# Fitting a nanobody to YgiN, mutation by mutation

How do you grip a surface that mixes small, oily side chains with polar ones? Covering the oily patches frees water, but any polar group buried along the way needs a new partner. That is the problem posed by this stretch of helix, loop and strand on the quinol monooxygenase YgiN from Bacteroidota.

Target: MHIYLTAFIKAAPGKEAALKDFLLNMVSESKKEAACLRYDLQEEVGQPGSFIFHELWESEEGLTAHNSTPHIKAFAAEAPNLLGAPVQIIKGHLVTK

Starting nanobody: DVQLVESGGGSVQAGGSLRLSCAASGRTLILNGMAWFRQAPGKEREFVVAINLRNGITSYADSVKGRFTISVDNAKDTVYLQMNSLKPEDTAVYYCAAGLFFNSPRDEYDYWGLGTQVTVSS

Folding the sequences together gives this model.
Amino acid sequence: MHIYLTAFIKAAPGKEAALKDFLLNMVSESKKEAACLRYDLQEEVGQPGSFIFHELWESEEGLTAHNSTPHIKAFAAEAPNLLGAPVQIIKGHLVTK
Amino acid sequence: DVQLVESGGGSVQAGGSLRLSCAASGRTLILNGMAWFRQAPGKEREFVVAINLRNGITSYADSVKGRFTISVDNAKDTVYLQMNSLKPEDTAVYYCAAGLFFNSPRDEYDYWGLGTQVTVSS
């Protein structure tokens, strides 16, 4: 039903601030999507440029639609310039009540 | 910038084999998945096979299972498609695709090659 998603995104050396600015805009745009229930961005303590997303999506269909939005397409276009590692994505389901 | 170049296409008789290559260049370390698609004249582009570059898990279209095998040479940023027991129905332009996200093997891909022709005669 709901999809919990955690993503890890690491900046290329020297791109930490540029990536952060890009990801903050992506947060703003993603929160406008009806299926987006959570879209929180954190930066790892002691690791500038290492970012963590905590996301919650209403459905798998909603997450699939998210990946085709203009703001995600813009991220894909800039990723070769900004990223130092592949994006890691972990999908989960809630086991607590 | 990520660029994909296919090679290895050609003509074979039914029952024959071909091996396609897709060489990735540029900022390839950010890729999470690679795939092959094909398009026959007058038909829509269809999924053939994909591989998750993080864990090696593959997904094949039913029409090619047991006949086609995808493999990866990480040292050369290259994926291969070994095509055995080829049929006239396999005739198509074959496209290599790669993605920054790999949520599903049939999802949209961010980078595409120009394609290589495979022709299988009876």
């Amino acid at each position: 039903m709901h999809i919990y998603l955690t993503a890890f995104i690491k900046a290329a050396p020297g791109k930490e601030a540029a990536l952060k600015d890009f990801l903050l805009n992506m947060v703003s745009e993603s929160k406008k999507e009806a299926a987006c229930l959570r879209y929180d961005l954190q930066e790892e303590v002691g690791q500038p440029g290492s970012f963590i997303f905590h996301e919650l999506w209403e459905s798998e269909e909603g997450l699939t639609a998210h990946n085709s939005t203009p703001h995600i397409k813009a991220f894909a276009a800039e990723a070769p310039n900004l990223l130092g590692a592949p994006v890691q994505i972990i999908k989960g389901h809630l086991v607590t009540k | 910038d990520v660029q994909l170049v296919e090679s290895g296409g050609g003509s074979v008789q039914a029952g024959g084999s071909l091996r396609l290559s897709c060489a990735a260049s540029g900022r390839t370390l950010i890729l999470n998945g690679m795939a092959w698609f094909r398009q026959a004249p007058g038909k829509e582009r269809e999924f053939v096979v994909a591989i998750n570059l993080r864990n090696g898990i593959t997904s094949y279209a039913d029409s090619v299972k047991g006949r086609f095998t995808i493999s990866v040479d990480n040292a050369k940023d290259t994926v291969y498609l070994q095509m055995n027991s080829l049929k006239p129905e396999d005739t198509a332009v074959y496209y290599c695709a790669a993605g920054l996200f790999f949520n599903s093997p049939r999802d949209e891909y961010d980078y595409w090659g120009l394609g290589t022709q495979v022709t299988v005669s009876s």

All structures and outcomes here are model predictions, untested by experiment. Numbering is sequential along each chain, rather than following an antibody scheme. Mutations are always in the binder, mostly in its CDR loops, and each step builds on the running best.

## Step 1: L29F, N103D, D107E

The starting binder has no reliable placement, so its Leu29 (CDR1), Asn103 and Asp107 (CDR3) have no assignable contacts. Are these mutations predicted to weaken the interaction?

Result: No, the modelled interaction tightens, and all three carry forward.

Phe29 lies against target Gly84 and Ala85, Asp103 forms a salt bridge with target Lys91, and Glu107 hydrogen-bonds to target Asn67. Any of these could help anchor the binder.

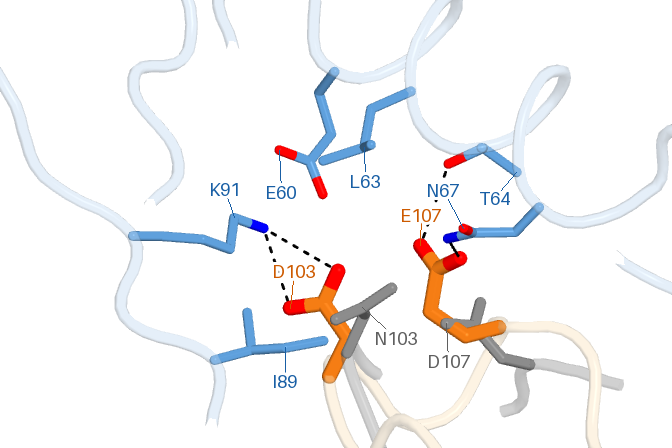
N103D and D107E near target Asn67 and Lys91, with old side chains gray, new ones orange and target residues blue. Here and below, any dashes link polar atoms that lie close in one sampled model; the description keeps to bonds found in a majority of the models.

## Step 2: R27Y

In CDR1, Arg27 rests on target Pro80 and hydrogen-bonds to the backbone of Pro80 and Leu83. Does tyrosine give better predicted affinity than the running best?

Result: No, poorer predicted affinity.

The binder loses its defined placement. Tyrosine probably cannot reproduce arginine's flexible reach to backbone carbonyls.

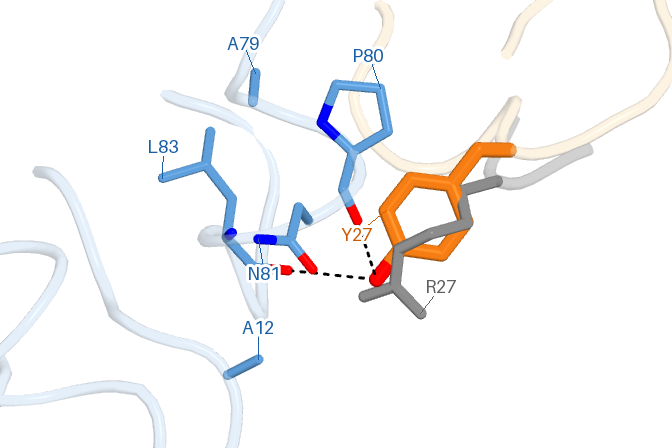
R27Y beside target Pro80 and Leu83.

## Step 3: I30M, N32F, D103G

In CDR1, Ile30 touches target Ala79 and Pro80, and Asn32 hydrogen-bonds to the target's Val87 backbone. Asp103 pairs with target Lys91. What is the expected outcome?

Result: Probably much diminished binding.

No dependable pose emerges. Removing polar links at both 32 and 103 may be responsible, though methionine could also fit poorly.

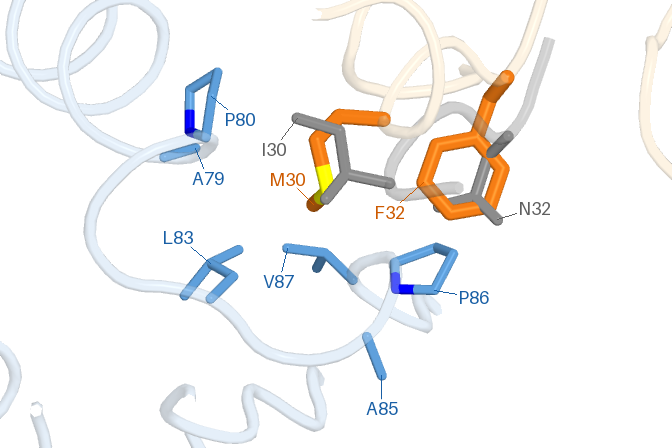
I30M and N32F near target Ala79, Pro80 and Val87.

## Step 4: D103Y, Y111L

Asp103 holds its salt bridge to target Lys91, while Tyr111 in CDR3 hydrogen-bonds to the target's Ala76 backbone. Is this variant a predicted upgrade or downgrade?

Result: Neither; a sideways move in the model, and not kept.

Tyr103 meets target Leu5, Asn67 and Ile89, while Leu111 finds no lasting partner. Binder Phe101 gains target Ala76, but Ile30 and Leu100 lose Ala79. New packing may offset the lost bonds.

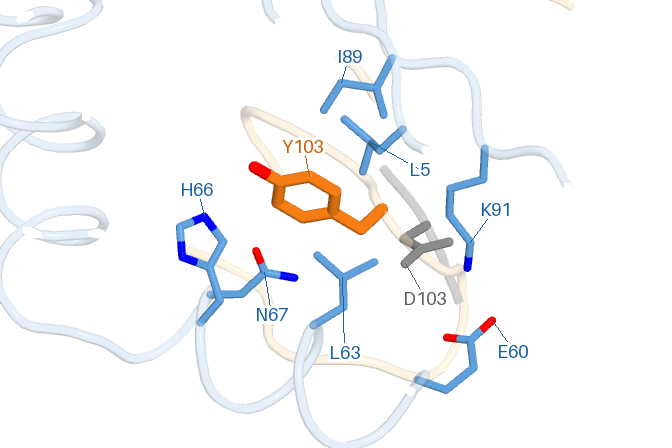
D103Y among target Leu5, Asn67, Ile89 and Lys91.

## Step 5: L100F, F101M

These CDR3 residues cover nonpolar target surface: Leu100 sits on Ala76 and Ala79, and Phe101 on Phe75, Val87 and Ile89. What's the model's verdict?

Result: Unfavourable, with weaker predicted binding.

The pose becomes uncertain. Both replacements are hydrophobic, so shape probably matters here as well as oiliness.

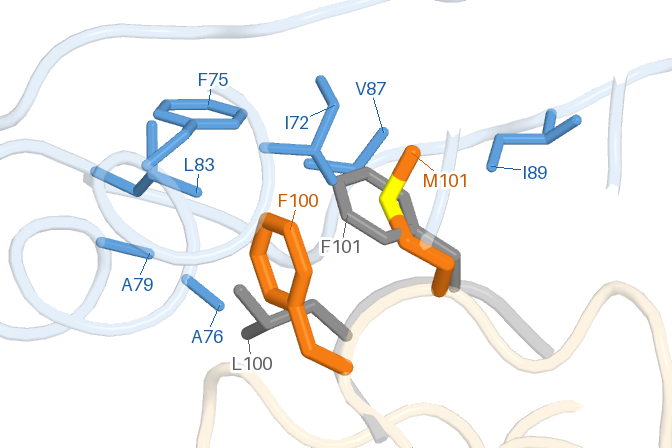
L100F and F101M near target Phe75, Ala76, Ala79 and Ile89.

## Step 6: I30A, R54S

Ile30 covers target Ala79 and Pro80, whereas Arg54 in CDR2 only grazes target Pro86. Is shortening both predicted to weaken the interaction?

Result: Yes, the modelled interaction weakens greatly.

The binder no longer docks convincingly. Ile30 has more contact to lose, making it the likelier cause, though R54S may contribute.

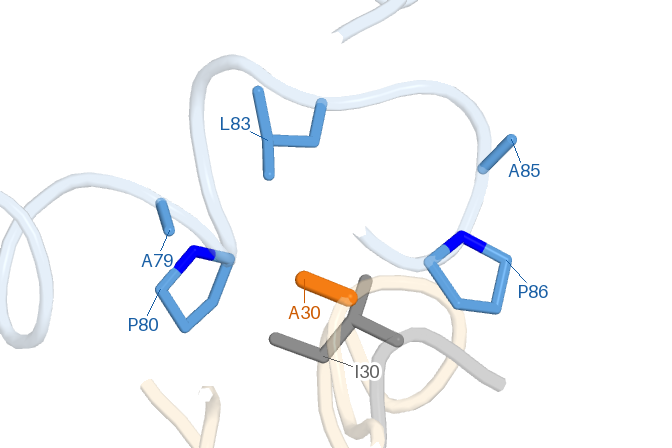
I30A beside target Ala79 and Pro80.

## Step 7: L100G, Y111F

Leu100 contacts target Ala76 and Ala79, and Tyr111 bonds to that same Ala76 backbone. Do these mutations give better predicted affinity?

Result: No, far poorer predicted affinity.

The placement is unresolved. Since Tyr111 was replaced without net cost in step 4, suspicion falls on glycine, which removes packing and may loosen the loop.

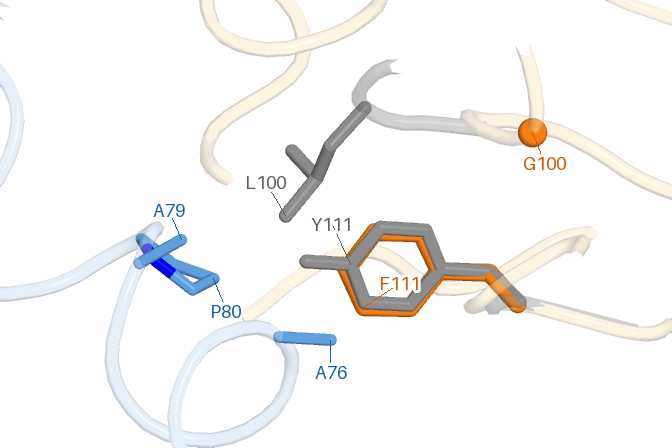
L100G and Y111F near target Ala76 and Ala79, with the variant laid onto the earlier design's pose.

## Step 8: F101V, E108P, Y111L

Phe101 nestles against target Phe75, Val87 and Ile89. Glu108, also in CDR3, hydrogen-bonds to target Ser68, and Tyr111 to the Ala76 backbone. What outcome should we expect?

Result: Probably diminished binding.

The model cannot settle on a pose. Valine may underfill the ring's space, or proline may distort CDR3.

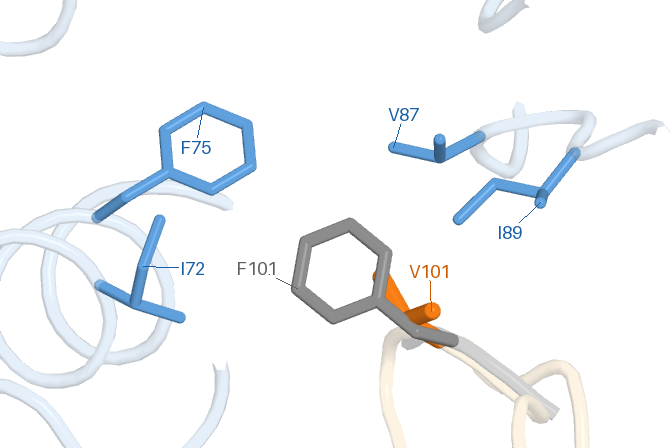
F101V facing target Ile72, Phe75, Val87 and Ile89.

## Step 9: N32F, D103W

Asn32 bonds to the target's Val87 backbone and Asp103 pairs with target Lys91. Are aromatic replacements a predicted upgrade or downgrade?

Result: A large predicted downgrade.

No credible arrangement appears. Position 103 accepted a ring in step 4, which points toward Asn32's lost hydrogen bond, although tryptophan could simply be too big.

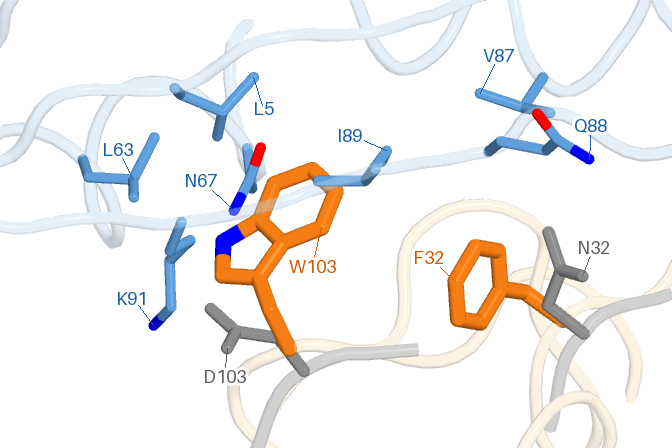
D103W and N32F near target Val87, Ile89 and Lys91.

## Step 10: F29M, L100T, Y111V

Phe29 covers target Gly84 and Ala85, Leu100 covers target Ala76 and Ala79, and Tyr111 bonds to the Ala76 backbone. What's the computed verdict?

Result: Very unfavourable, with much weaker predicted binding.

The docking is ambiguous. Shrinking side chains in both CDR1 and CDR3 probably sacrifices too much nonpolar contact.

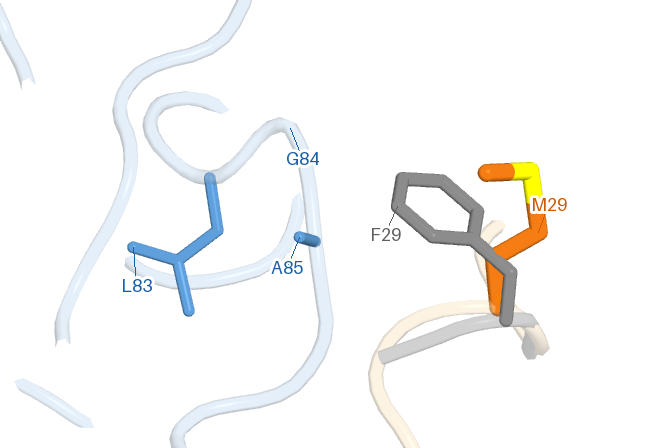
F29M by target Leu83, Gly84 and Ala85, with the variant laid onto the earlier design's pose.

## Step 11: I57S, E108R

Ile57 in CDR2 makes no persistent contact, while Glu108 touches and hydrogen-bonds to target Ser68. Does this pair weaken the modelled interaction?

Result: No, it is predicted to tighten. Both mutations join the running best.

Arg108 leans on target Asn67 and hydrogen-bonds to it, while binder Asp103 slips from its packing against Lys91. Ser57 stays out of contact. Arginine's reach may help, but an indirect effect of serine is also possible.

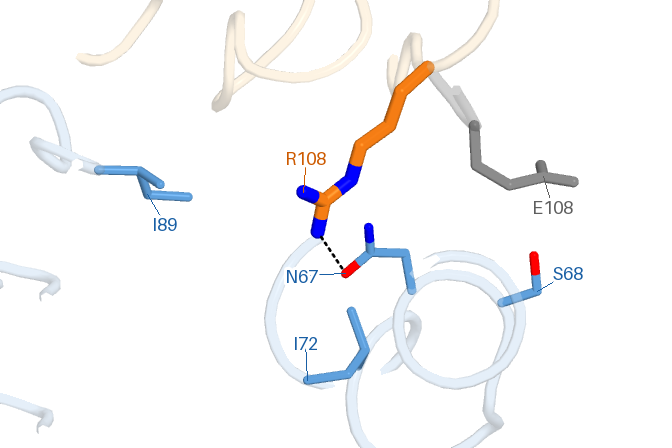
E108R beside target Asn67 and Ser68.

## Step 12: R108I

Arg108 now both touches and hydrogen-bonds to target Asn67. Does isoleucine give better predicted affinity?

Result: No, about equal predicted affinity, so arginine stays.

Ile108 lies against target Thr64 and Asn67. Binder Leu100 gains target Phe75, Ser104 hydrogen-bonds to Thr64, and Asp103 forms a backbone hydrogen bond with Lys91. These gains may compensate for arginine's bond.

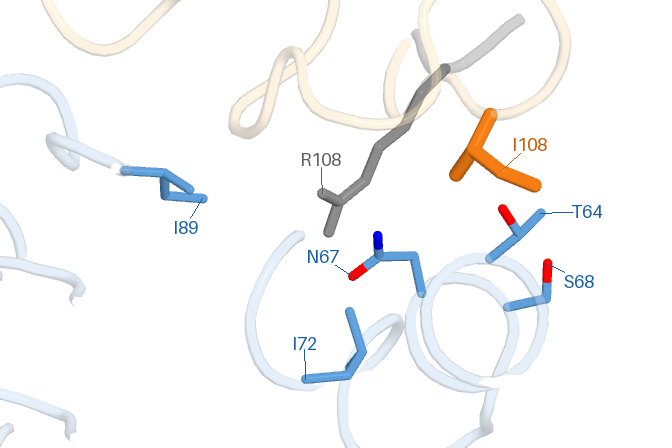
R108I near target Thr64 and Asn67.

## Step 13: L100V, D103Y, R108F

Leu100 sits on target Ala76 and Ala79, Asp103 now just brushes target Asn67, Ile89 and Lys91, and Arg108 bonds to Asn67. What is the expected outcome?

Result: Probably unchanged binding; the running best stands.

Val100 keeps only Ala76. Tyr103 reaches target Leu5, Leu63, Asn67 and Ile89, with a backbone hydrogen bond to Lys91, and Phe108 meets target Lys73. Binder Phe29 and Phe101 add Leu83 and Ile72, respectively. Broader aromatic contact may balance the losses.

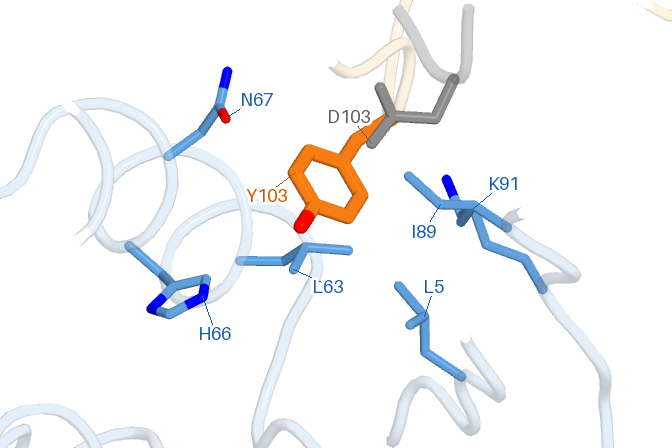
D103Y among target Leu5, Leu63, Asn67 and Ile89.

## Step 14: R27Y, L100I, Y111R

Arg27 touches target Pro80 and bonds to its backbone. Leu100 covers target Ala76 and Ala79, while Tyr111 bonds to the Ala76 backbone and touches Pro80. Upgrade or downgrade, according to the model?

Result: A steep predicted downgrade.

The binder has no trustworthy position. R27Y was costly alone, and its companions may deepen the loss.

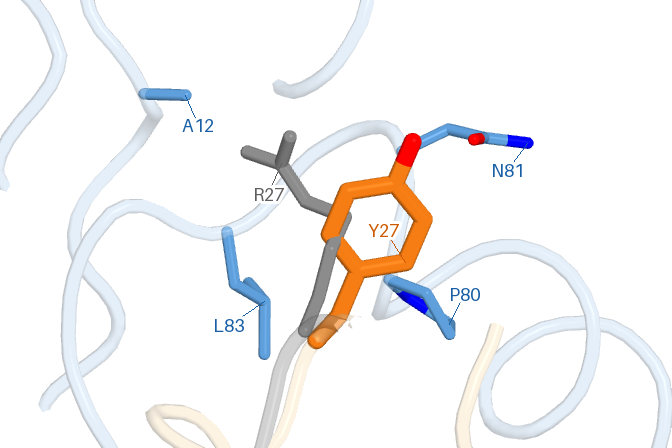
R27Y near target Pro80 and Leu83, with the variant laid onto the earlier design's pose.

## Step 15: R27K, I30L, L100P

Arg27 grips target Pro80, Ile30 touches target Ala79 and Pro80, and Leu100 rests on target Ala76 and Ala79. What's the predicted verdict?

Result: Strongly unfavourable, with far weaker modelled binding.

A clear pose is lacking. Proline may bend CDR3, so this says little about the two conservative swaps individually.

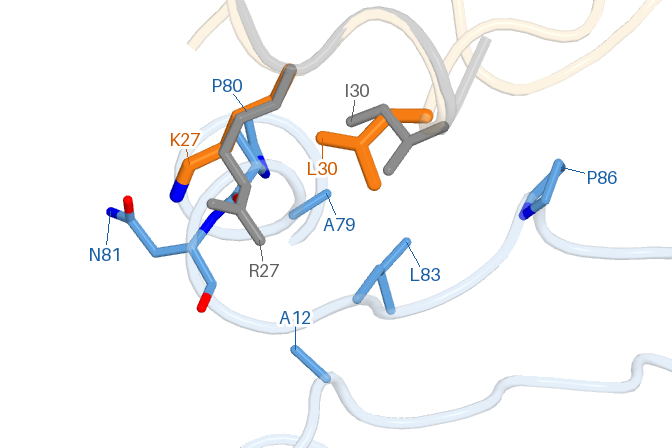
R27K and I30L near target Ala79 and Pro80, with the variant laid onto the earlier design's pose.

## Step 16: R54Q, S104R, R108I

Arg54 now lies against target Gln88, Ser104 in CDR3 has no regular partner, and Arg108 bonds to target Asn67. Is this set predicted to weaken the interaction?

Result: No, the modelled interaction tightens greatly. All three carry forward.

The pose shifts. Gln54 keeps Gln88 and hydrogen-bonds to the target's Ile89 backbone, Ile108 touches Asn67, and Arg104 has no consistent contact. Binder Phe29 gains target Leu83, Leu100 gains Phe75, and Phe101 trades Phe75 and Val87 for Asn67.

R108I alone was neutral, so glutamine's bond to the strand is a plausible contributor, but Arg104 or the combination could be responsible.

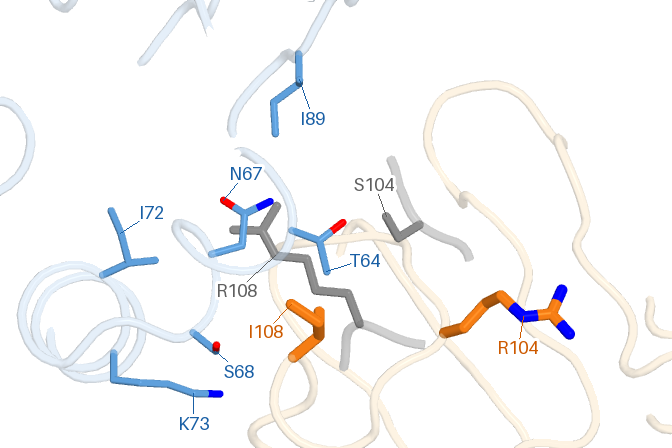
R108I and S104R near target Thr64, Asn67 and Ser68.

## Step 17: G33A

Gly33, in CDR1, has no sustained contact with the target. Does adding a methyl group give better predicted affinity?

Result: Yes, better predicted affinity, and Ala33 is kept.

Alanine makes no sustained contact either, so contacts don't explain the gain. It may stiffen the backbone next to binder Asn32.

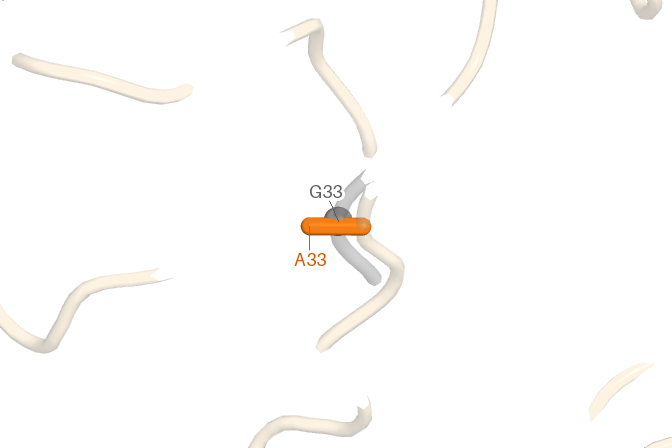
G33A, with no target residue close enough to be drawn.

## Step 18: R27V, F29L, N32W

Arg27 holds target Pro80, Phe29 spans target Leu83, Gly84 and Ala85, and Asn32 bonds to the target's Val87 backbone. What is the expected outcome?

Result: Probably much diminished binding.

Val27 loses contact and Leu29 merely skims target Pro86. Trp32 lies along target Val87, Gln88 and Ile89, while binder Gln54 loses its bond to Ile89. The added bulk apparently cannot replace the backbone bonds and Phe29's coverage.

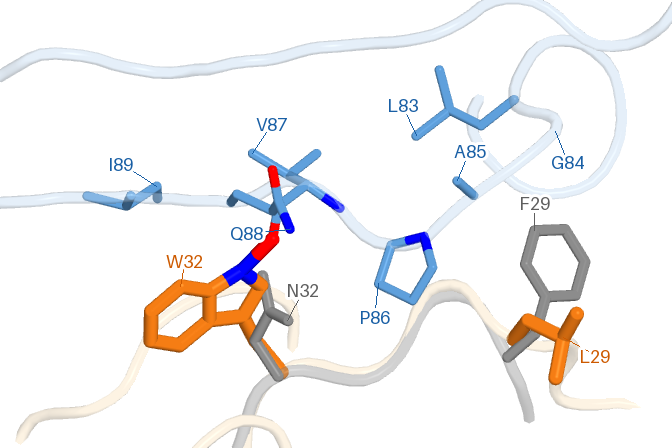
F29L and N32W along target Leu83 through Ile89.

## What this target wants

The best design overall comes from step 17. It has a confidently modelled interface and far better predicted binding than the start, and carries L29F, G33A, R54Q, I57S, N103D, S104R, D107E and E108I.

Final nanobody: DVQLVESGGGSVQAGGSLRLSCAASGRTFILNAMAWFRQAPGKEREFVVAINLQNGSTSYADSVKGRFTISVDNAKDTVYLQMNSLKPEDTAVYYCAAGLFFDRPREIYDYWGLGTQVTVSS

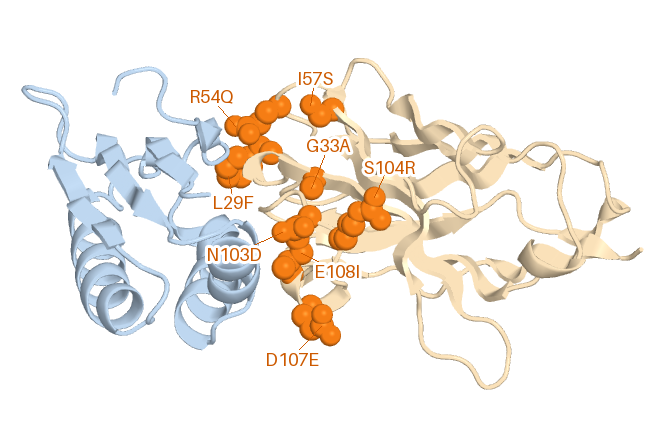
The final complex, with the target pale blue, the binder pale orange and side chains that differ from the start as orange spheres.

The predictions favour polar side chains that reach the target's backbone: binder Arg27 to Pro80, Asn32 to Val87 and Gln54 to Ile89. They also favour well-fitted hydrophobic ones: Phe29 over the target's Leu83 to Ala85, Ile30 on Ala79 and Pro80, Leu100 on Phe75 and Ala76, and Phe101 against Asn67, Ile72 and Ile89. Alanine is preferred to glycine at binder position 33.

The rest of CDR3 looks more adaptable. Position 108 accepts arginine or isoleucine against target Asn67, and Asp110 forms a salt bridge with target Lys73. Asp103 ends up hydrogen-bonded to target Thr64 but near the like charge of Glu60, and tyrosine was tolerated there in earlier designs.

The predictions argue against replacing Arg27, Ile30 or Phe101, putting aromatics at 32, shrinking Phe29, or placing glycine or proline at 100. Apart from R27Y, these warnings come from combined mutations, so each is provisional.